User: The target is a bacterial cation transporter, possibly just one domain of it: MVFYRIKHHVPGRIKIEVPFIKGLSISALKELPPIPMPAGIKDVRPNPLTGSVVITYNHKDIDIVKYLEDIAFHLTTQNLMGTAGKIG

The starting design is an 85-residue minibinder: SDYDGDYYTEDDELTEEEAKDVLEQLKTKFTPLADATLDGKTAQAFRDKDENYYYFYEDNGKYYLRMSIYKGPNYRPLLFYRADQ

Here is the predicted structure of the unmutated complex.
């Protein structure tokens, strides 16, 4: 189950919507469980007011779409999103 | 790469719907500051308790949010990255 949506993407910069971060404080964002960051990721900039995240990366070092899909699948199986909508 | 504490800043263009929602959140969640002037444009300014700054402004009929987020030397990762391991 995918928990994000690609909003805008050019080589080296991708903007995604991540609904579950919307409304969180910056402090709450910093307390989220860490996510593996392979060498190709340069910077991650969340906007909790809109629920958007901008990621800058080296497109020659990482397939950013595959990375995001792998992380989304991993987070779903770890039940990270369960605090927002777990049922049963 | 790594260094002592700093801020990162970027402007996000907002739709009209996002702008209404963002401004309401700024006014209800954060401390208003005196308006700022950004290249001759008036911006409503706000600060949260963690010394992050937010500027809401209009330019050529479009709405923008500038966020200056304090990263610090040991800030914790967000969803897709973390501080130096």
């Amino acid at each position: 189950m995918v928990f994000y949506r690609i909003k805008h993407h050019v080589p080296g910069r991708i903007k995604i919507e991540v609904p579950f971060i919307k409304g969180l404080s910056i402090s709450a964002l910093k307390e989220l469980p860490p996510i593996p960051m392979p060498a190709g990721i340069k910077d991650v900039r969340p906007n909790p007011l809109t629920g958007s995240v901008v990621i800058t990366y080296n497109h020659k070092d990482i397939d950013i779409v595959k990375y995001l899909e792998d992380i989304a699948f991993h987070l779903t199986t770890q039940n990270l999103m369960g605090t927002a909508g777990k049922i049963g | 790469s790594d260094y002592d504490g700093d801020y990162y800043t970027e402007d996000d263009e907002l739709t009209e719907e996002e702008a209404k929602d963002v401004l309401e959140q700024l006014k209800t969640k954060f401390t208003p500051l005196a308006d700022a002037t950004l290249d001759g444009k008036t911006a409503q300014a706000f600060r949260d308790k963690d010394e992050n700054y937010y500027y809401f402004y209009e330019d050529n009929g479009k709405y923008y949010l500038r966020m200056s987020i304090y990263k610090g030397p040991n800030y914790r990762p967000l969803l897709f990255y973390r501080a130096d391991q």

Where does it sit on the target?

Advisor: It covers the target's strand residues Val44 to Asn47, the loop that follows, and a helix carrying Ile26, Ser27 and Lys30. Target Leu49 is surrounded by binder Val22, Gln25, Leu26, Phe30, Tyr54 and Leu65. Binder Glu10, Glu18 and Asp21 form salt bridges with target Arg45, Lys7 and Lys22, respectively. All structures and changes in binding here are computed, not measured.

User: What do the binder mutations D50N and Y54T do together?

Advisor: The design ranks far worse. In the parent sequence, meaning the best design so far, binder Asp50 hydrogen-bonds from a loop to target Ser27, while strand residue Tyr54 rests against target Leu49. Removing the charge and the ring may undermine both contacts, but the variant cannot be placed reliably, and neither mutation can be singled out.

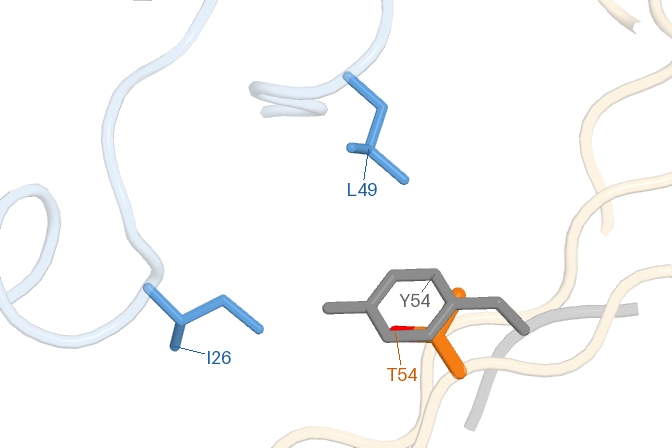
Y54T near target Ile26 and Leu49, with the old side chain gray, the new one orange and target residues blue. These views use one predicted model apiece and draw its polar contacts as dashes; the text goes by what most predictions agree on, which may be fewer bonds.

User: What about Q25F, in the first helix?

Advisor: It is predicted to bind worse. Binder Gln25 both lies against target Leu49 and hydrogen-bonds to its backbone. Phenylalanine keeps the packing but cannot make that bond, and binder Phe30 also loses touch with that leucine. The polar amide seems more useful here than extra hydrophobic surface.

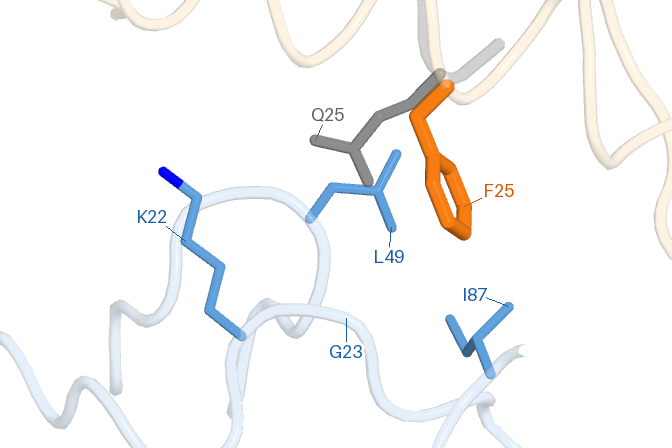
Q25F with target Lys22, Gly23, Leu49 and Ile87.

User: And E18M, in the same helix?

Advisor: That ranks far lower. Binder Glu18 pairs with the positive charge of target Lys7, which neutral methionine cannot do. The missing salt bridge is a plausible cause, although the new arrangement is too uncertain to inspect.

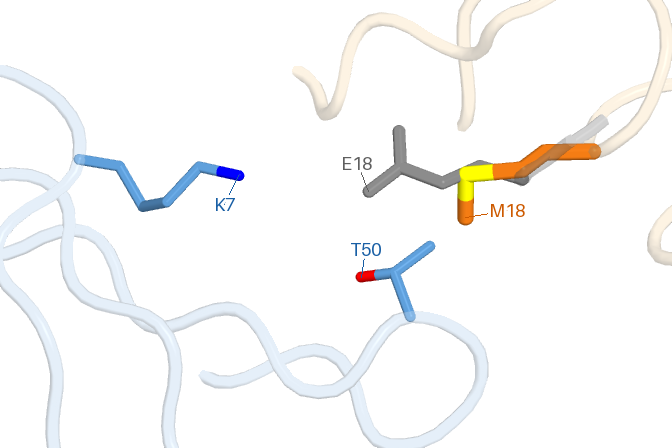
E18M beside target Lys7 and Thr50.

User: How does M67L fare?

Advisor: It ranks about the same, so the parent sequence stays. Binder Met67, on the fifth strand, lies against target Asn47 and Pro48. The shorter, branched leucine only grazes these and target Pro46, and the binder shifts. Looser contact from a nonpolar side chain appears tolerable.

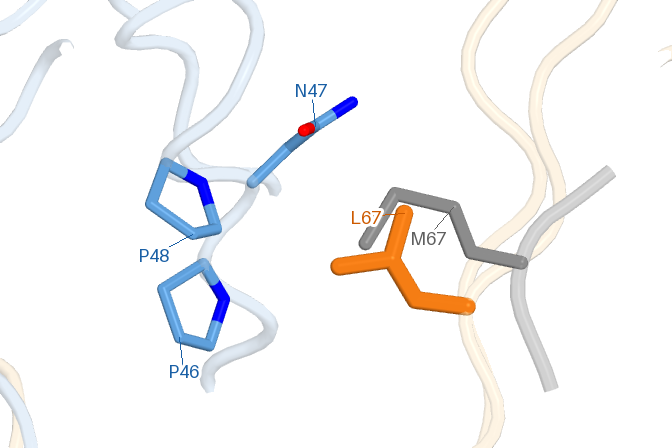
M67L with target Pro46, Asn47 and Pro48.

User: What happens with Y8P, on the first strand?

Advisor: Predicted binding hardly changes. Binder Tyr8 leans on target Arg45, which proline scarcely reaches. The binder also moves, and its Phe30 leaves target Leu49. Proline usually suits strands poorly, and the contacts do not explain why it is tolerated.

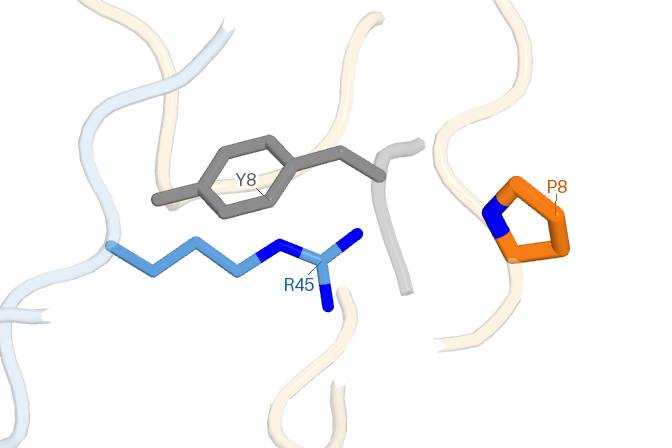
Y8P near target Arg45, with the old binder laid onto the new pose.

User: What about M67H with Y75E?

Advisor: The pair is predicted to diminish binding. A polar ring replaces the flexible methionine beside target Asn47 and Pro48, while binder Tyr75, in a loop, has no stable target contact to lose. Without a dependable structure for the variant, the cause stays open.

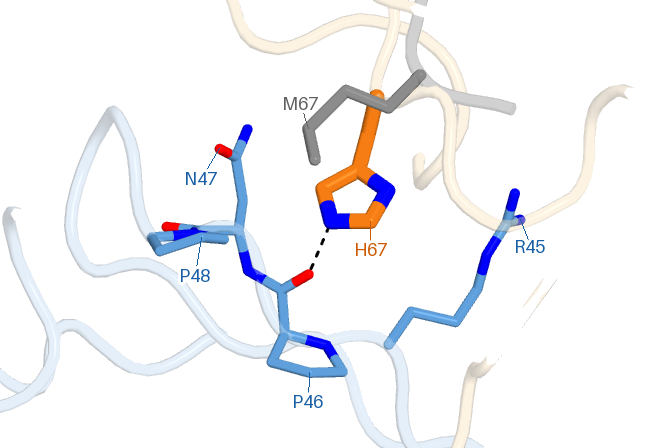
M67H with target Arg45, Pro46, Asn47 and Pro48.

User: Does A19G change anything?

Advisor: The ranking is essentially unchanged. Neither alanine nor glycine at this position in the binder's first helix holds a contact with the target. Glycine tends to destabilize helices, but no clear cost appears here.

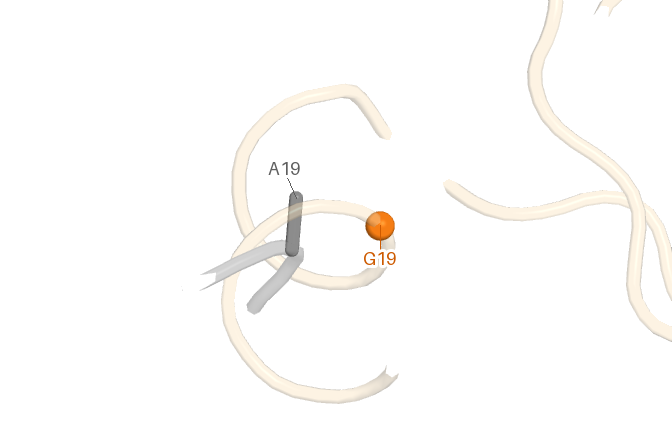
A19G, with no target residue close enough to be drawn.

User: How about N52L plus P77Y?

Advisor: This design ranks lower. On the binder's fourth strand, Leu52 meets target Ile26 as asparagine does. In a binder loop, Pro77 brushes target Lys30, whereas tyrosine finds no lasting partner. Binder Asp50 also loses its hydrogen bond to target Ser27, and binder Ile69 separates from target Ile26, suggesting a poorer fit along the target helix.

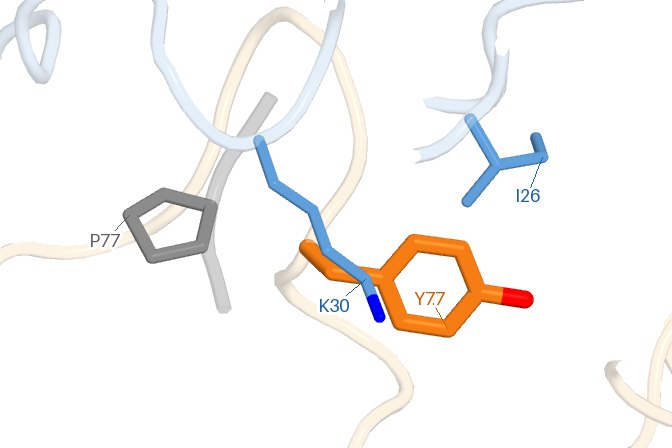
P77Y near target Ile26 and Lys30, with the old binder laid onto the new pose.

User: And E17K with K71L?

Advisor: It ranks better and becomes the parent sequence, so both mutations carry forward. Binder helix position 17 has no steady target partner with either charge. Binder loop position 71 trades a faint contact with target Asp43 for one with target Lys30. Removing a positive charge near that lysine might help, but such light contacts do not explain the gain or show which mutation supplies it.

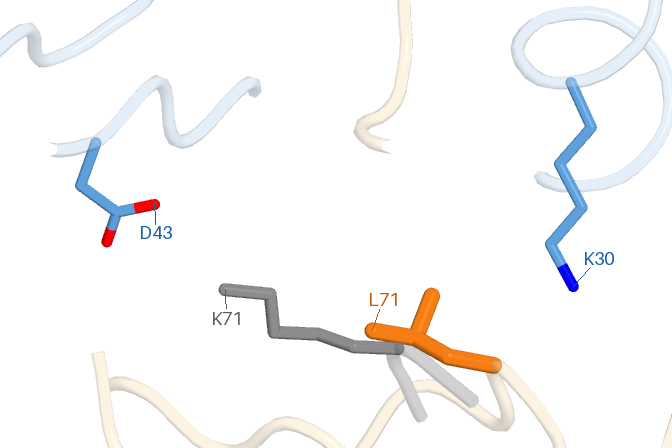
K71L with target Lys30 and Asp43.

User: What do Y8M and E13I do to that parent sequence?

Advisor: They leave its rank about level. In this parent sequence, binder Tyr8 hydrogen-bonds to target Asp43 and lies along target Arg45; methionine keeps only a slight touch on the arginine. Farther along the binder strand, position 13 skims target Lys15 with either side chain. Neither original side chain looks essential.

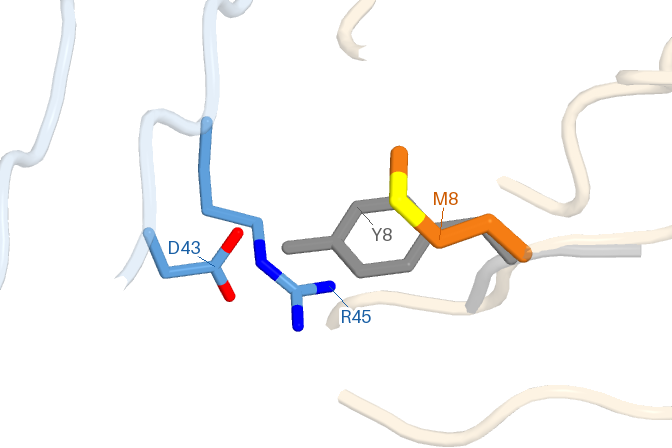
Y8M beside target Asp43 and Arg45.

User: What about E18H with Y70W?

Advisor: This design is predicted to bind far worse. Binder Glu18 has its salt bridge to target Lys7 and here also contacts target Thr50, while binder loop residue Tyr70 has a backbone hydrogen bond to target Lys30. No trustworthy placement emerges for the variant. Histidine cannot supply the negative charge, which echoes E18M, though the bulkier tryptophan may contribute.

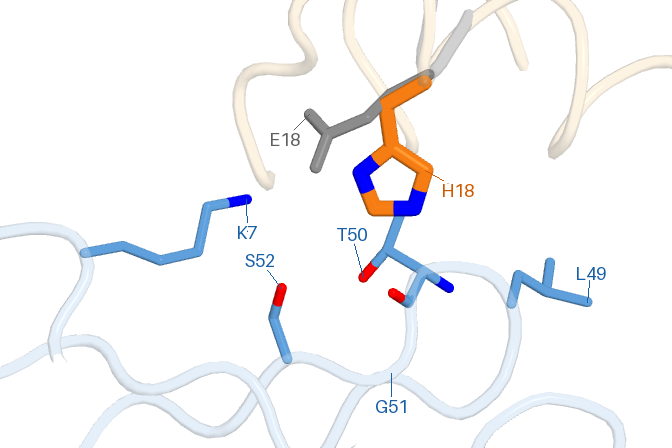
E18H near target Lys7, Leu49 and Thr50, with the variant laid onto the earlier design's pose.

User: How do E10I and L65F compare?

Advisor: They rank roughly even with the parent sequence. On the binder's first strand, Ile10 keeps glutamate's packing against target Arg45 but gives up the salt bridge. On the fifth, Phe65 keeps leucine's contact with target Leu49 and adds target Asn47. Binder Met67 swaps that asparagine for target Ile26, and binder Asp12 gains a salt bridge to target Lys15. Gains and losses may cancel.

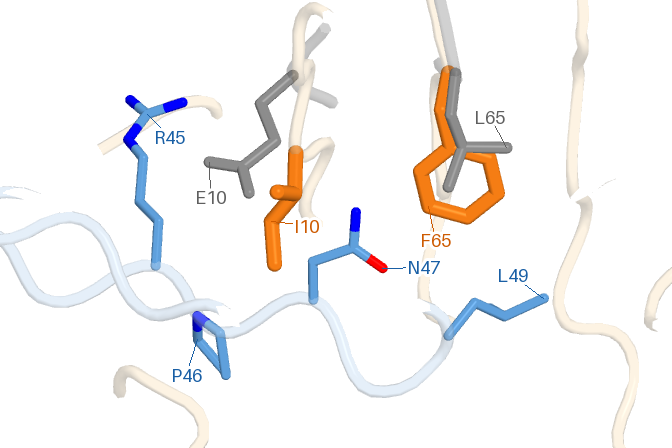
E10I and L65F with target Arg45, Pro46, Asn47 and Leu49.

User: And E13H combined with D48P?

Advisor: Predicted binding drops sharply. Binder His13 exchanges a glancing contact with target Lys15 for packing and a hydrogen bond with target His8. Proline, in the binder's third strand, loses aspartate's light touch on target Ile26. The binder repositions: its Thr9 and Asp11 find partners, but its Tyr8 loses the bond to target Asp43 and its Glu10 lets go of target Arg45. Proline may distort the strand, or histidine may favor a poorer placement.

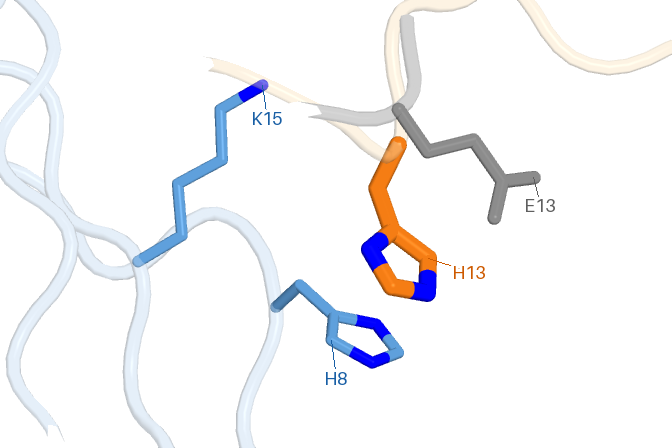
E13H near target His8 and Lys15, with the old binder laid onto the new pose.

User: What does E10Y do?

Advisor: It is predicted to boost binding, and it joins E17K and K71L in the parent sequence. Binder Tyr10 gives up the salt bridge to target Arg45 but lies across both Arg45 and Pro46, hydrogen-bonding to the proline's backbone. Binder Asp12 gains a salt bridge to target Lys15, while binder Tyr54 leaves target Leu49. A broad ring with a polar tip seems to suit this stretch of strand better than glutamate does.

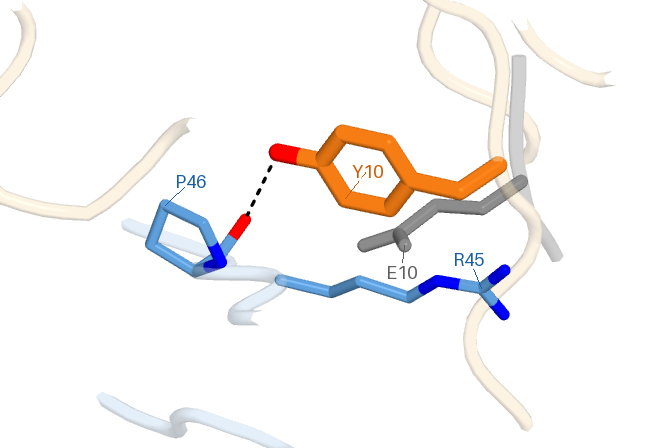
E10Y with target Arg45 and Pro46.

User: What about Y10F together with L78N?

Advisor: The design ranks about the same and is not kept. Binder Phe10 still covers target Arg45 and Pro46 but lacks the hydroxyl for the hydrogen bond. In a binder loop, where Leu78 has no steady contact, asparagine bonds to the backbone of target Leu29, Lys30 and Leu32 and rests on target Pro34. Binder Phe80 and Tyr81 gain contacts too. These additions could be masking a cost of losing the hydroxyl.

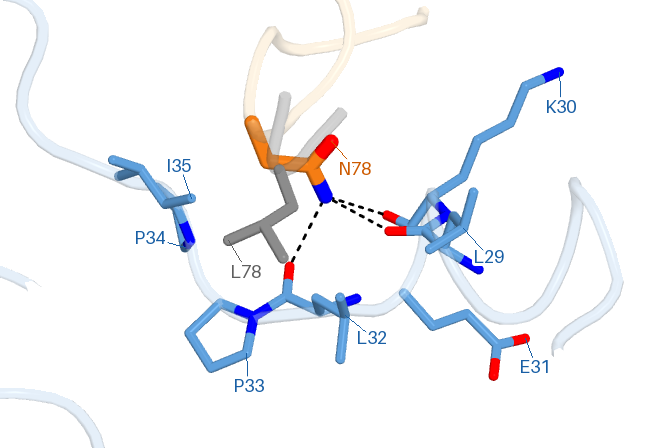
L78N beside the target segment from Leu29 to Ile35.

User: How does N52I with M67Y fare?

Advisor: It ranks far lower. Binder position 52 contacts target Ile26 either way. Binder Tyr67 drops methionine's contact with target Asn47, reaches target Ile26 and hydrogen-bonds to the backbone of target Pro46, while binder Tyr10 loses its own bond there. The tyrosines may compete for that site, though N52I could share the cost. New contacts from binder Glu18 and Leu65 do not make up for it.

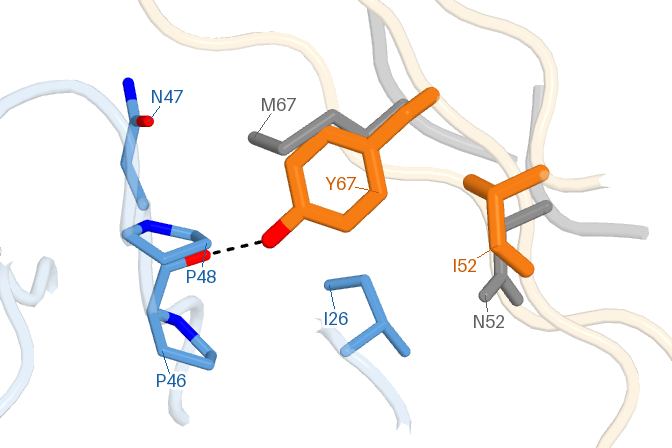
M67Y and N52I with target Ile26, Pro46, Asn47 and Pro48.

User: And D48I with R76E?

Advisor: They are predicted to diminish binding. Binder position 48 only grazes target Ile26 before and after. Binder loop residue Arg76 brushes target Lys30 and Pro34, while glutamate holds neither. Binder Phe30, Tyr54 and Leu65 close in on target Leu49, but binder Asp21 loses its salt bridge to target Lys22, which may outweigh the added packing.

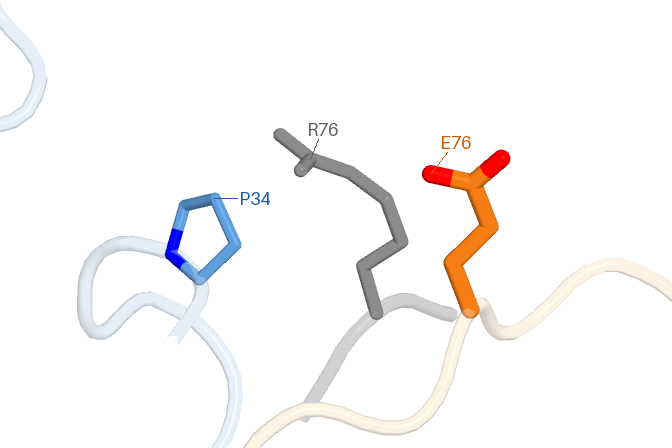
R76E near target Pro34.

User: What does M67R do alone?

Advisor: The design ranks far worse. Binder Arg67 keeps methionine's contact with target Asn47 and adds a hydrogen bond to the backbone of target Pro46. However, binder Tyr10 loses both its bond and its packing with that proline, and binder Asp12 loses its salt bridge to target Lys15. As with M67Y, a large hydrogen-bond donor seems to displace a neighbor's more useful interactions.

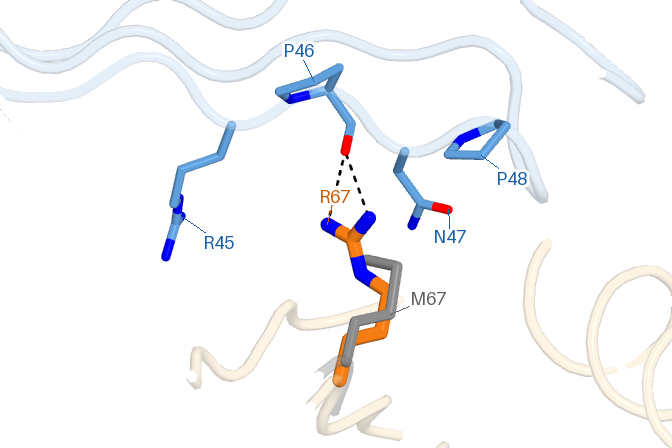
M67R with target Arg45, Pro46, Asn47 and Pro48.

User: What about E24A and R76K?

Advisor: Predicted binding holds about steady, and the parent sequence stays. Binder helix position 24 has no regular target contact in either form, and binder Lys76 lacks arginine's faint contacts with target Lys30 and Pro34. Binder Leu79 trades target Pro46 for Leu32. Both mutated positions appear peripheral.

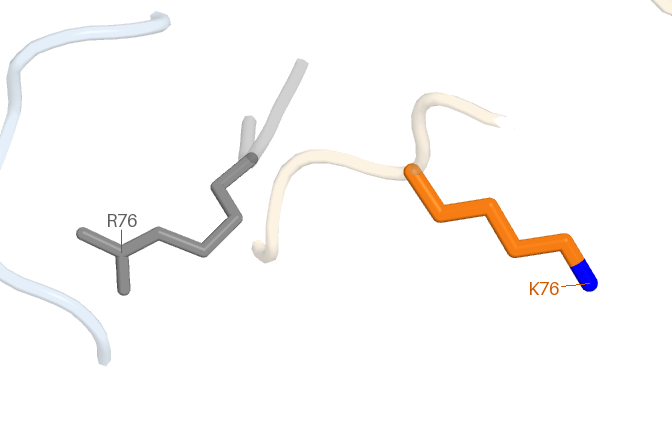
R76K, with the old binder laid onto the new pose and no target residue close enough to be drawn.

User: Which design is best overall?

Advisor: The one carrying E10Y, E17K and K71L, which ranks far higher than the start and has a confidently predicted interface. Its sequence is: SDYDGDYYTYDDELTEKEAKDVLEQLKTKFTPLADATLDGKTAQAFRDKDENYYYFYEDNGKYYLRMSIYLGPNYRPLLFYRADQ

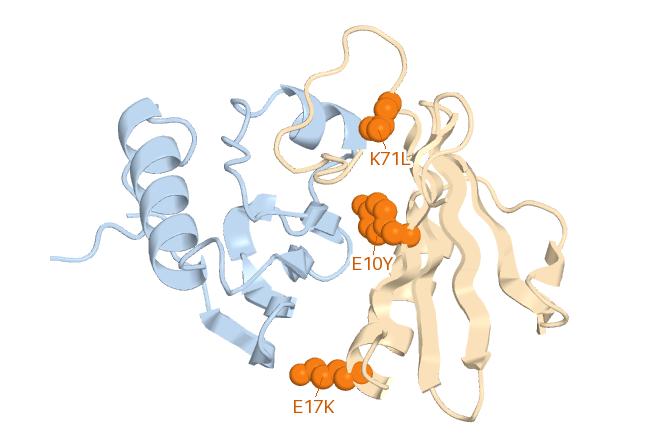
The whole final complex, with the target pale blue, the binder pale orange and side chains that differ from the start as orange spheres.

User: What does this target want from a binder?

Advisor: The predictions favor an aromatic ring at binder position 10 over target Arg45 and Pro46, with tyrosine best supported. Around target Leu49, the best design keeps nonpolar binder Val22 and Leu26, plus Gln25, whose amide reaches the target backbone. Acidic binder Asp12, Glu18 and Asp21 face target Lys15, Lys7 and Lys22. The case is strongest for Glu18, since both designs replacing it rank far lower.

Along the target helix, the favored arrangement has binder Asp50 bonding to target Ser27, binder Asn52 and Ile69 against target Ile26, and a backbone bond from binder Tyr70 to target Lys30. Binder position 67 does best with a moderately sized nonpolar side chain, methionine or leucine. Binder Lys17 and Leu71 are favored as a pair, for unclear reasons.

The predictions argue against removing the charge at binder position 18, putting phenylalanine at 25, or putting arginine at 67. Tyrosine or histidine at 67 and replacements at 48, 50, 52 and 54 are also suspect, though seen only alongside other mutations. A new hydrogen bond is best judged together with the contacts it displaces.